Learning from a minibinder design run against an ANTAR domain-containing protein

The target is an ANTAR domain-containing protein from Nocardioides, and the sequence may cover only one domain of it. The binder is a 92-residue minibinder. Structures and outcomes alike are computed by a structure prediction model, not measured, so whether any of these designs really binds is unknown.

Target sequence: MIDAQRPDQAAESDATPLAIAAMEIEHLQRGMQARTVIGQAQGILMERLGMSAAQAIDYLRRVSSHSNRKLVDIARHIAETRELPTAE
Starting design: SDVYYDLVLIFRDSNGKTIILELISDNMARAYIQTGDKVTKYEFRVDEKFVDAFWAYYLNPSPELQKYILSLLKTALKLDIDDEIEFEFELQ

Structure prediction before any mutation:
């Protein structure tokens, strides 16, 4: 009986060095973008609401859960508008 | 309700082994592990301990937190991850 819980080990077995490098660059760029907007949102929350850095992250997590929106998208909105989100 | 993320950490050791670790949500993660010319994708469940470690490292990287996260990853995936994996900051 084949167990469907096994990891998919062969999905990208044909990766060339160029394809691997492209994947790393894509993921690094996405990570840097996320880190930038999260840091900006943290700073805004810390100044506007008197939160610690950890409290700011907890706030973003709660808004994300309440609104069913990705945390990074909420952070981006705060960073771009400097307005606090609504949990609608 | 689950909290959803799109956060990425990249670890590279002195032997060229690359691990890309993505935190998807409070209970799901994804890893791409490169060995030589092969990349293997894993999607797996995580617990609060893993998520807390990920955030701690994401906010303030350190070699100690890196070792801790990699030990958690080794356990979750039952892999023999090399202890010589060196700390790597997100590059500009």
């Amino acid at each position: 009986m084949i167990d469907a819980q096994r990891p998919d080990q062969a999905a990208e077995s044909d990766a060339t060095p160029l394809a691997i490098a492209a994947m790393e660059i894509e993921h690094l760029q996405r990570g840097m973008q996320a880190r930038t907007v999260i840091g900006q949102a943290q700073g805004i929350l810390m100044e506007r609401l008197g939160m610690s850095a950890a409290q700011a992250i907890d706030y973003l997590r709660r808004v994300s859960s309440h609104s069913n929106r990705k945390l990074v998208d909420i952070a981006r909105h705060i960073a771009e508008t400097r307005e606090l989100p609504t949990a609608e | 309700s689950d909290v959803y993320y799109d956060l990425v950490l990249i670890f590279r050791d002195s032997n060229g082994k690359t691990i890309i670790l993505e935190l998807i949500s409070d209970n799901m993660a994804r890893a791409y592990i490169q060995t030589g010319d092969k990349v293997t994708k894993y999607e797996f469940r995580v617990d609060e301990k893993f998520v807390d470690a990920f955030w701690a490292y994401y906010l303030n990287p350190s070699p100690e937190l890196q070792k801790y996260i990699l030990s958690l990853l080794k356990t979750a995936l039952k892999l023999d991850i090399d202890d010589e994996i060196e700390f790597e900051f997100e590059l500009q």

The target site is mostly helical. Ile20, Met23, Glu24, His27, Leu28 and Arg30 line one stretch, with Met32, Ala34, Arg35 and Ile38 just beyond; Ile57, Arg61, Ser64, Ser65 and Leu71 add a second patch, and a strand from Gln9 to Ser13 runs along one edge. It is a greasy surface dotted with charge, most of it positive. In the starting model, the binder's first strands lie over the first stretch: its Asp6 pairs with target Arg30, its Arg12 with target Glu24, and its Ile20 sits against Met23 and His27. The binder's Tyr4 and Tyr5 reach Lys70, Leu71 and Arg61, while Trp55 and Tyr58 on its first helix meet Ile57, Leu71 and Arg35. Each variant below is built on the current lead, meaning the best design up to that point.

The first variant is P63K, on the binder's second helix. Pro63 has no steady contact with the target. Predicted affinity is essentially unchanged, and the current lead stays as it was. Lys63 finds no partner either, which fits a position facing away from the site.

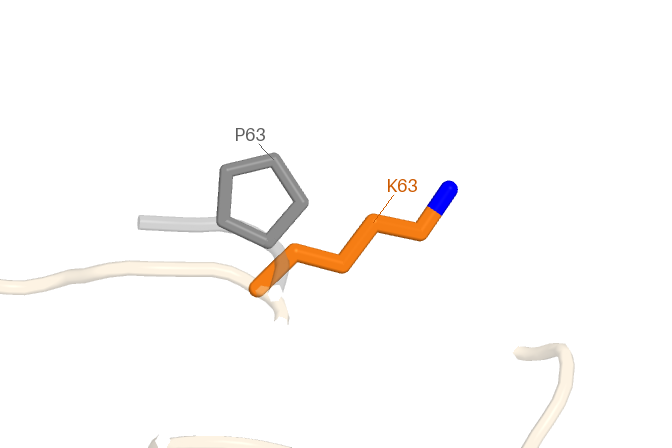
Close-up of P63K, with the old side chain in gray and the new one in orange; target residues are blue in these views, but none is close enough to be drawn here. In every panel, a dashed line is a polar contact in that particular model; the discussion ignores those that don't recur across predictions.

Next comes V8D/Y58W. Val8, on the first strand, rests against target His27; Tyr58, on the first helix, lies on Arg35 and hydrogen-bonds to it through its backbone. Predicted affinity is higher, and both edits are carried forward. Asp8 now hydrogen-bonds to His27 and forms a salt bridge with Arg30, while Trp58 keeps the backbone bond and spreads over Ala34, Arg35 and Ile38. A negative charge facing a basic patch and a larger aromatic ring over a partly greasy one are both plausible contributors, but the pair was not separated.

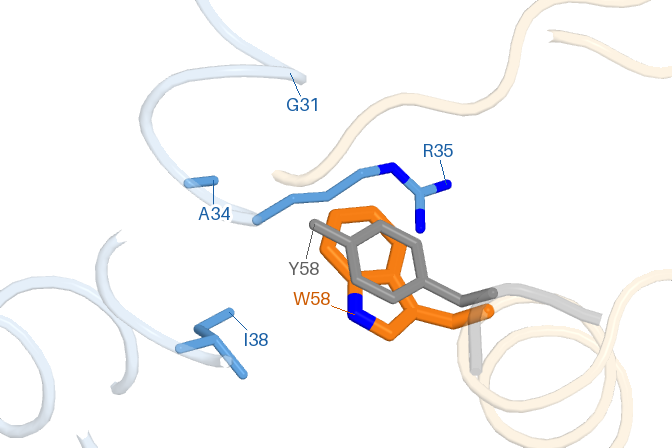
Close-up of Y58W with target Gly31, Ala34, Arg35 and Ile38.

D6E/I10K changes two more residues on the first strand. Asp6 holds a salt bridge with target Arg30, and Ile10 sits against His27 and Leu28. This time predicted affinity is lower, so neither edit is kept. Glu6 pairs with Lys70 instead of Arg30, and Lys10 trades its greasy contacts for a salt bridge with Glu24. The lost pairing between Asp6 and Arg30 may be part of the cost, though the two edits cannot be told apart here.

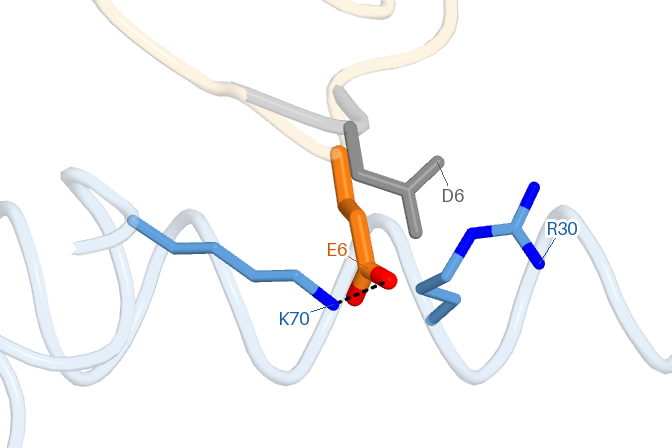
Close-up of D6E with target Arg30 and Lys70.

In T40K/E43N/A76K, the first two edits are on the fourth strand and the third is on the second helix. Thr40 leans on target Glu12; Glu43 and Ala76 have no steady contact. The model sees no real difference in affinity, and the current lead stands. Lys40 still lies against Glu12, while Asn43 and Lys76 only graze the target, Asn43 at Asp8 and Gln9 and Lys76 at Asp8. Such light contact at the rim probably explains why so little changes.

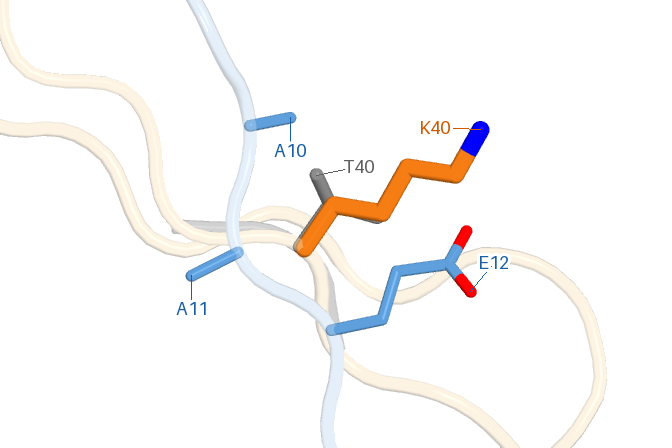
Close-up of T40K with target Ala10, Ala11 and Glu12.

K41E/E90D follows. Lys41, on the fourth strand, shares a backbone-to-backbone hydrogen bond with target Ala11, and Glu90, in the loop near the binder's end, touches Leu28. Predicted affinity holds level, and the edits are dropped. Neither new residue has a steady contact in the new model. The contacts do not explain why these losses cost nothing.

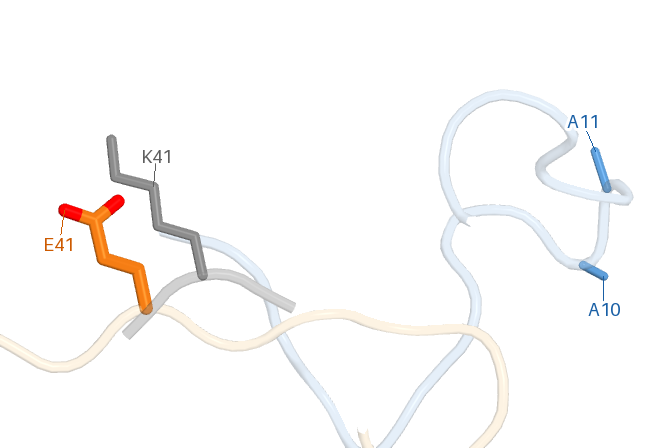
Close-up of K41E with target Ala10 and Ala11.

V39I is a single edit on the fourth strand. Val39 sits against target Ile20 and Met23, and its backbone hydrogen-bonds with that of Ser13. With isoleucine there, predicted affinity is higher, and V39I joins the lead. The backbone bond survives, and Ile39 lies against Ala15 and Met23. The likely gain is a slightly larger greasy side chain on a greasy patch.

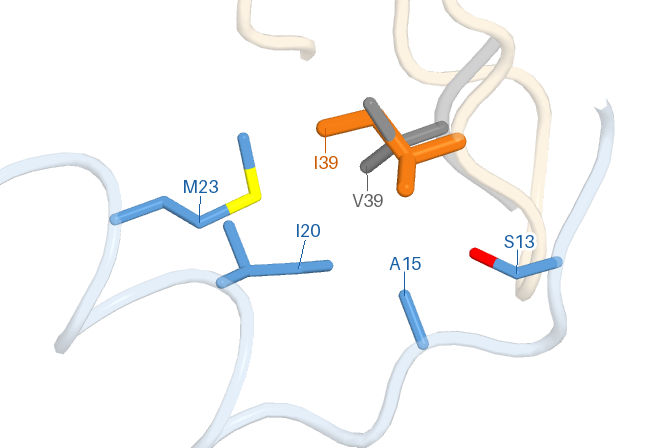
Close-up of V39I with target Ser13, Ala15, Ile20 and Met23.

D8G/F44W returns to position 8. The binder's Asp8 has its hydrogen bond to target His27 and its salt bridge with Arg30, whereas Phe44, on the fourth strand, has no steady contact. The result is a lower predicted affinity, and the lead is unchanged. Gly8 touches nothing steadily, and neither does Trp44. Removing the negative charge that faced His27 and Arg30 is the likeliest reason, although F44W came along with it.

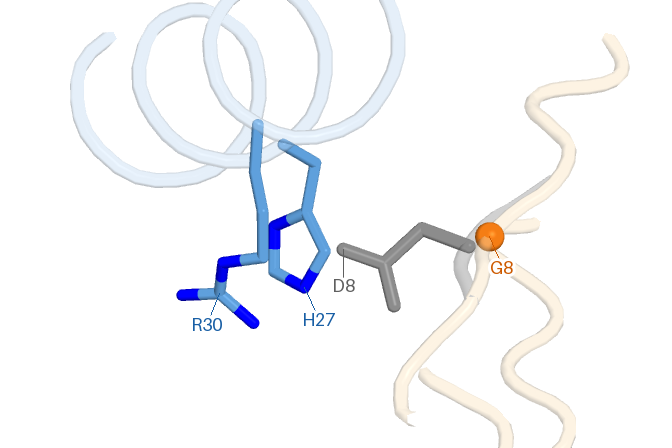
Close-up of D8G with target His27 and Arg30.

I10M/E43K pairs a greasy swap with a charge reversal. Ile10 rests on target Leu28, and Glu43 only brushes Asp8 and Gln9 of the target. Predicted affinity comes out about the same, so the lead is kept. Met10 reaches both Glu24 and Leu28, and Lys43 still just grazes the target's Asp8. Methionine is also greasy, which probably lets it stand in for isoleucine.

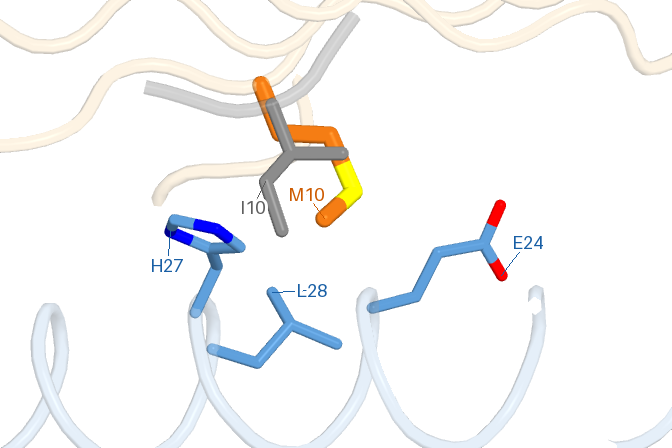
Close-up of I10M with target Glu24, His27 and Leu28.

I10N/Q34V/F44M tries a polar residue at position 10. Ile10 again starts on target Leu28, Gln34 on the third strand touches Ile20, and Phe44 has no steady contact. Once more the predicted affinity barely moves, and nothing is carried forward. Asn10 stays against Leu28, Val34 stays against Ile20, and Met44 remains without a steady partner. The preserved contacts fit the flat result, though one edit could be masking another.

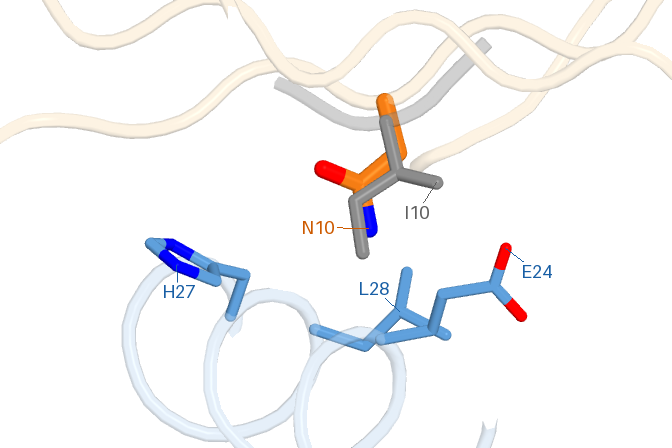
Close-up of I10N with target Glu24, His27 and Leu28.

I39F/E43K/F44W puts an aromatic ring at position 39. Ile39 lies on target Ala15 and Met23, with its backbone bonded to that of Ser13; Glu43 brushes the target's Asp8 and Gln9, and Phe44 has no steady contact. Predicted affinity is lower, and Ile39 stays in the lead. Phe39 moves onto Ile20 and Met23 and keeps a backbone hydrogen bond to Ser13, while Lys43 and Trp44 make no steady contact. The bulkier ring may fit less well, but F44W could also contribute.

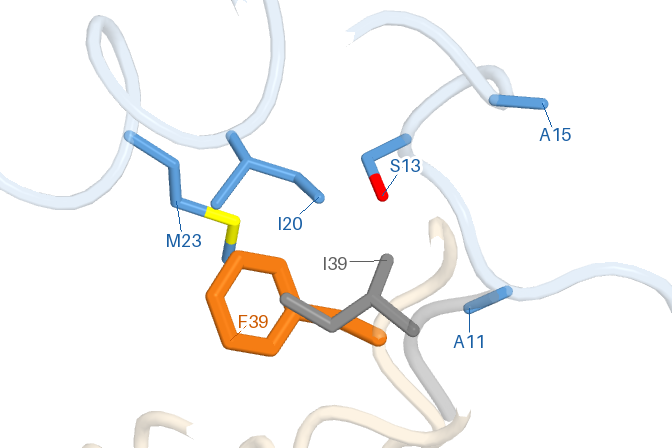
Close-up of I39F with target Ala11, Ser13, Ala15, Ile20 and Met23.

Y32K stands alone, on the third strand. Tyr32 covers target Met23 and His27. Predicted affinity drops, and the edit is not kept. Lys32 hydrogen-bonds to His27 but loses its steady contact with Met23. Giving up an aromatic ring over a greasy methionine is the probable cost.

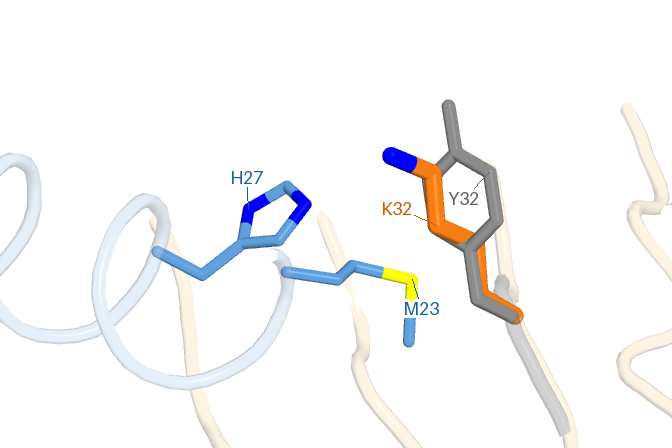
Close-up of Y32K with target Met23 and His27.

Y32K/W55M/F89L brings that edit back with two others. Tyr32 is as before; Trp55, on the first helix, lies on target Ile57 and Leu71; Phe89, in the loop near the end, has no steady contact. Here predicted affinity is higher, and all three edits enter the lead. Lys32 now rests on Met23 as well as bonding to His27, Met55 has only a light touch on Arg61, and Leu89 has no steady contact. Tyr4 also gains a backbone hydrogen bond to Ser64 and contact with Asn68. Since Y32K alone lowered the prediction, the gain depends on W55M, F89L or the combination, and the contacts do not say which.

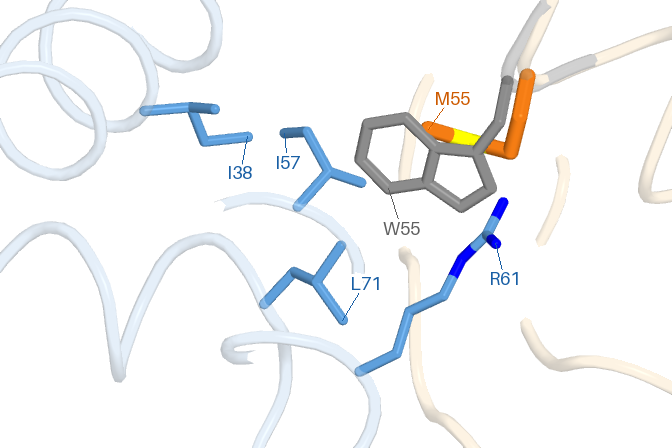
Close-up of W55M with target Ile38, Ile57, Arg61 and Leu71.

S25L sits on the second strand, where Ser25 has no steady contact. Predicted affinity stays where it was, as does the lead. Leu25 makes no steady contact either; elsewhere, the binder's Glu22 loses its salt bridge with target Arg30 while Tyr4 gains contact with Arg69. A position this far from the target likely has little direct say.

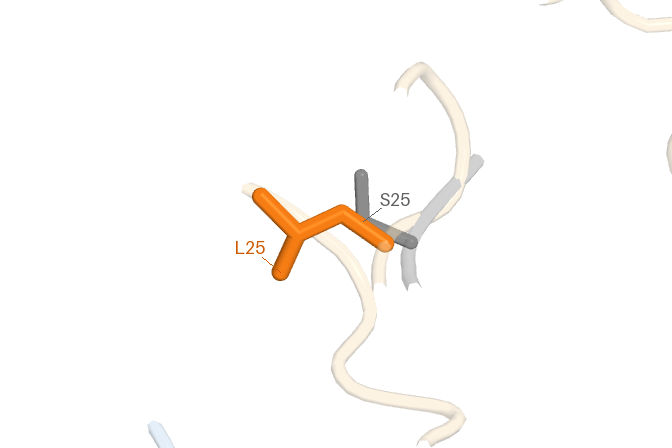
Close-up of S25L, with no target residue close enough to be drawn.

D8Y/T18N/K41Y alters three strands at once. Asp8 pairs with target Arg30 and hydrogen-bonds to His27, Thr18 on the second strand hydrogen-bonds to Glu24, and Lys41 has no steady contact. Predicted affinity is much lower, and the lead remains. Tyr8 lies against His27 and Arg30 without the salt bridge, Asn18 and Tyr41 have no steady contacts, and the whole pose shifts, costing Asp6 its pairing with Arg30. Loss of the negative charge at position 8 is a likely contributor, but the edits are not separated.

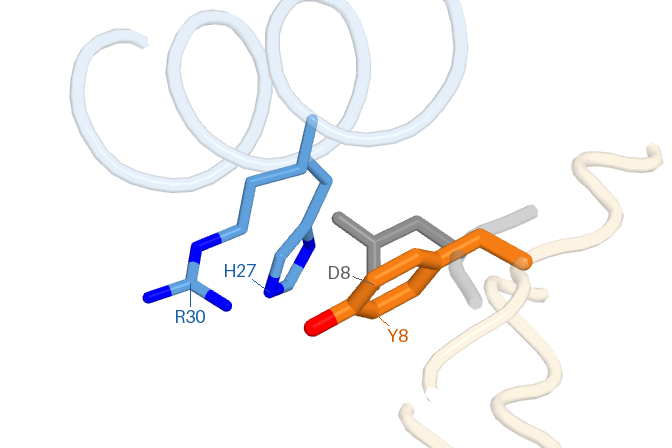
Close-up of D8Y with target His27 and Arg30.

Y4D is a single edit in the loop before the first strand. Tyr4 lies against target Asn68 and Lys70, and its backbone hydrogen-bonds to Ser64 and to the backbone of Leu71. Predicted affinity falls a long way, and Tyr4 is retained. Asp4 keeps both backbone bonds and the contact with Lys70 but loses Asn68. The missing aromatic surface is the probable reason, and a negative charge near Lys70 does not make up for it.

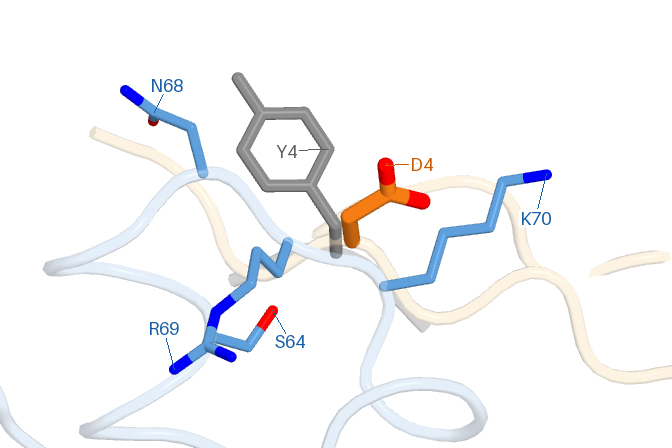
Close-up of Y4D with target Ser64, Asn68, Arg69 and Lys70.

Y4D/D37N/A76K repeats that edit in other company. Tyr4 has the contacts just described, Asp37 in a loop skims target Ser13 and Ala15, and Ala76 has no steady contact. Again the prediction is for much weaker binding, and the lead does not change. Asp4 keeps only Lys70, losing its backbone bonds; Asn37 gains a backbone-to-backbone bond with Ala15, and Lys76 finds nothing steady. The outcome matches Y4D alone, so the lost tyrosine is again the likely cause.

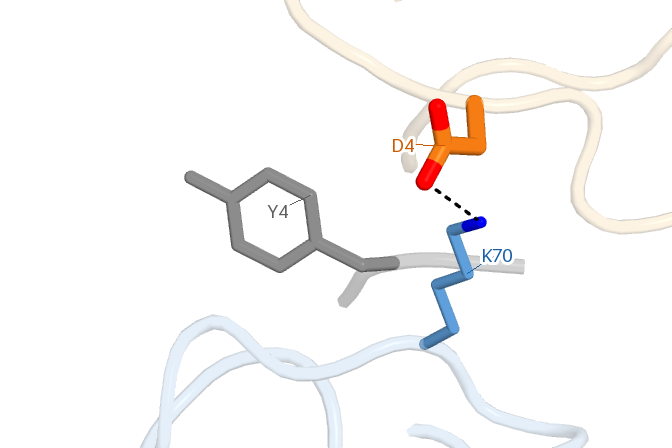
Close-up of Y4D with target Lys70, the old binder laid onto the new pose.

L77I is on the second helix, where Leu77 has no steady contact. Predicted affinity is about equal to the lead's, and the edit is not adopted. Ile77 makes no steady contact either, as might be expected of one greasy residue replacing another of the same size away from the interface.

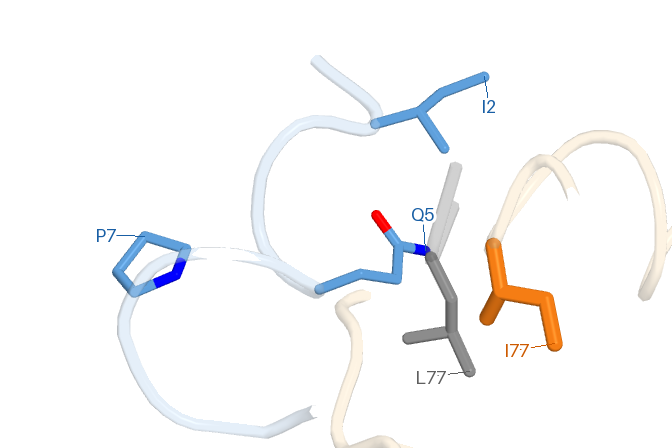
Close-up of L77I with target Ile2, Gln5 and Pro7.

The best design overall is therefore the lead that carries V8D, Y58W, V39I, Y32K, W55M and F89L. Its predicted affinity is far higher than the starting design's.

Final design: SDVYYDLDLIFRDSNGKTIILELISDNMARAKIQTGDKITKYEFRVDEKFVDAFMAYWLNPSPELQKYILSLLKTALKLDIDDEIEFELELQ

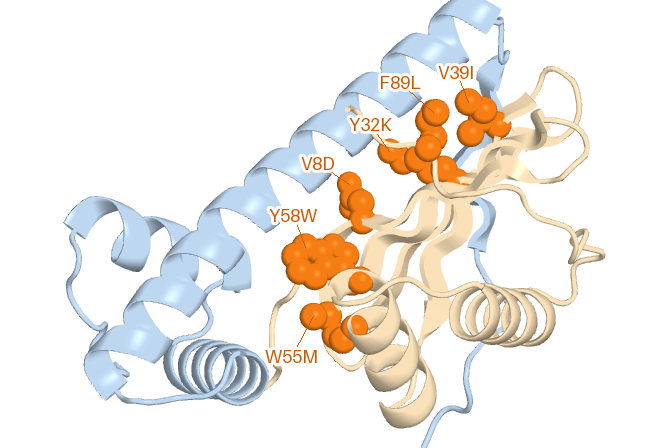
The whole final complex, with the target in pale blue, the binder in pale orange and the side chains that differ from the start as orange spheres.

What the predictions favor on this target is negative charge for its basic patch and well-fitted greasy or aromatic side chains around it. On the binder, Tyr4 is the clearest anchor: aspartate there is much worse, alone or in company. Position 8 favors aspartate, facing His27 and Arg30; valine, glycine and tyrosine all belong to weaker designs, though always with other edits involved. Asp6, paired with Arg30, looks worth keeping, with the doubt that D6E was tried only alongside I10K. Position 39 favors isoleucine over valine, and probably over phenylalanine. Position 58 appears to suit tryptophan, over Ala34, Arg35 and Ile38. Position 10 accepts methionine and seems to tolerate asparagine, while lysine there remains in doubt. Position 32 depends on context, since lysine hurts alone but belongs to the best design. The things to avoid are stripping the aromatic ring from position 4, removing the acid at position 8, and expecting much from residues that never settle on the target, such as those at 25, 63 and 77.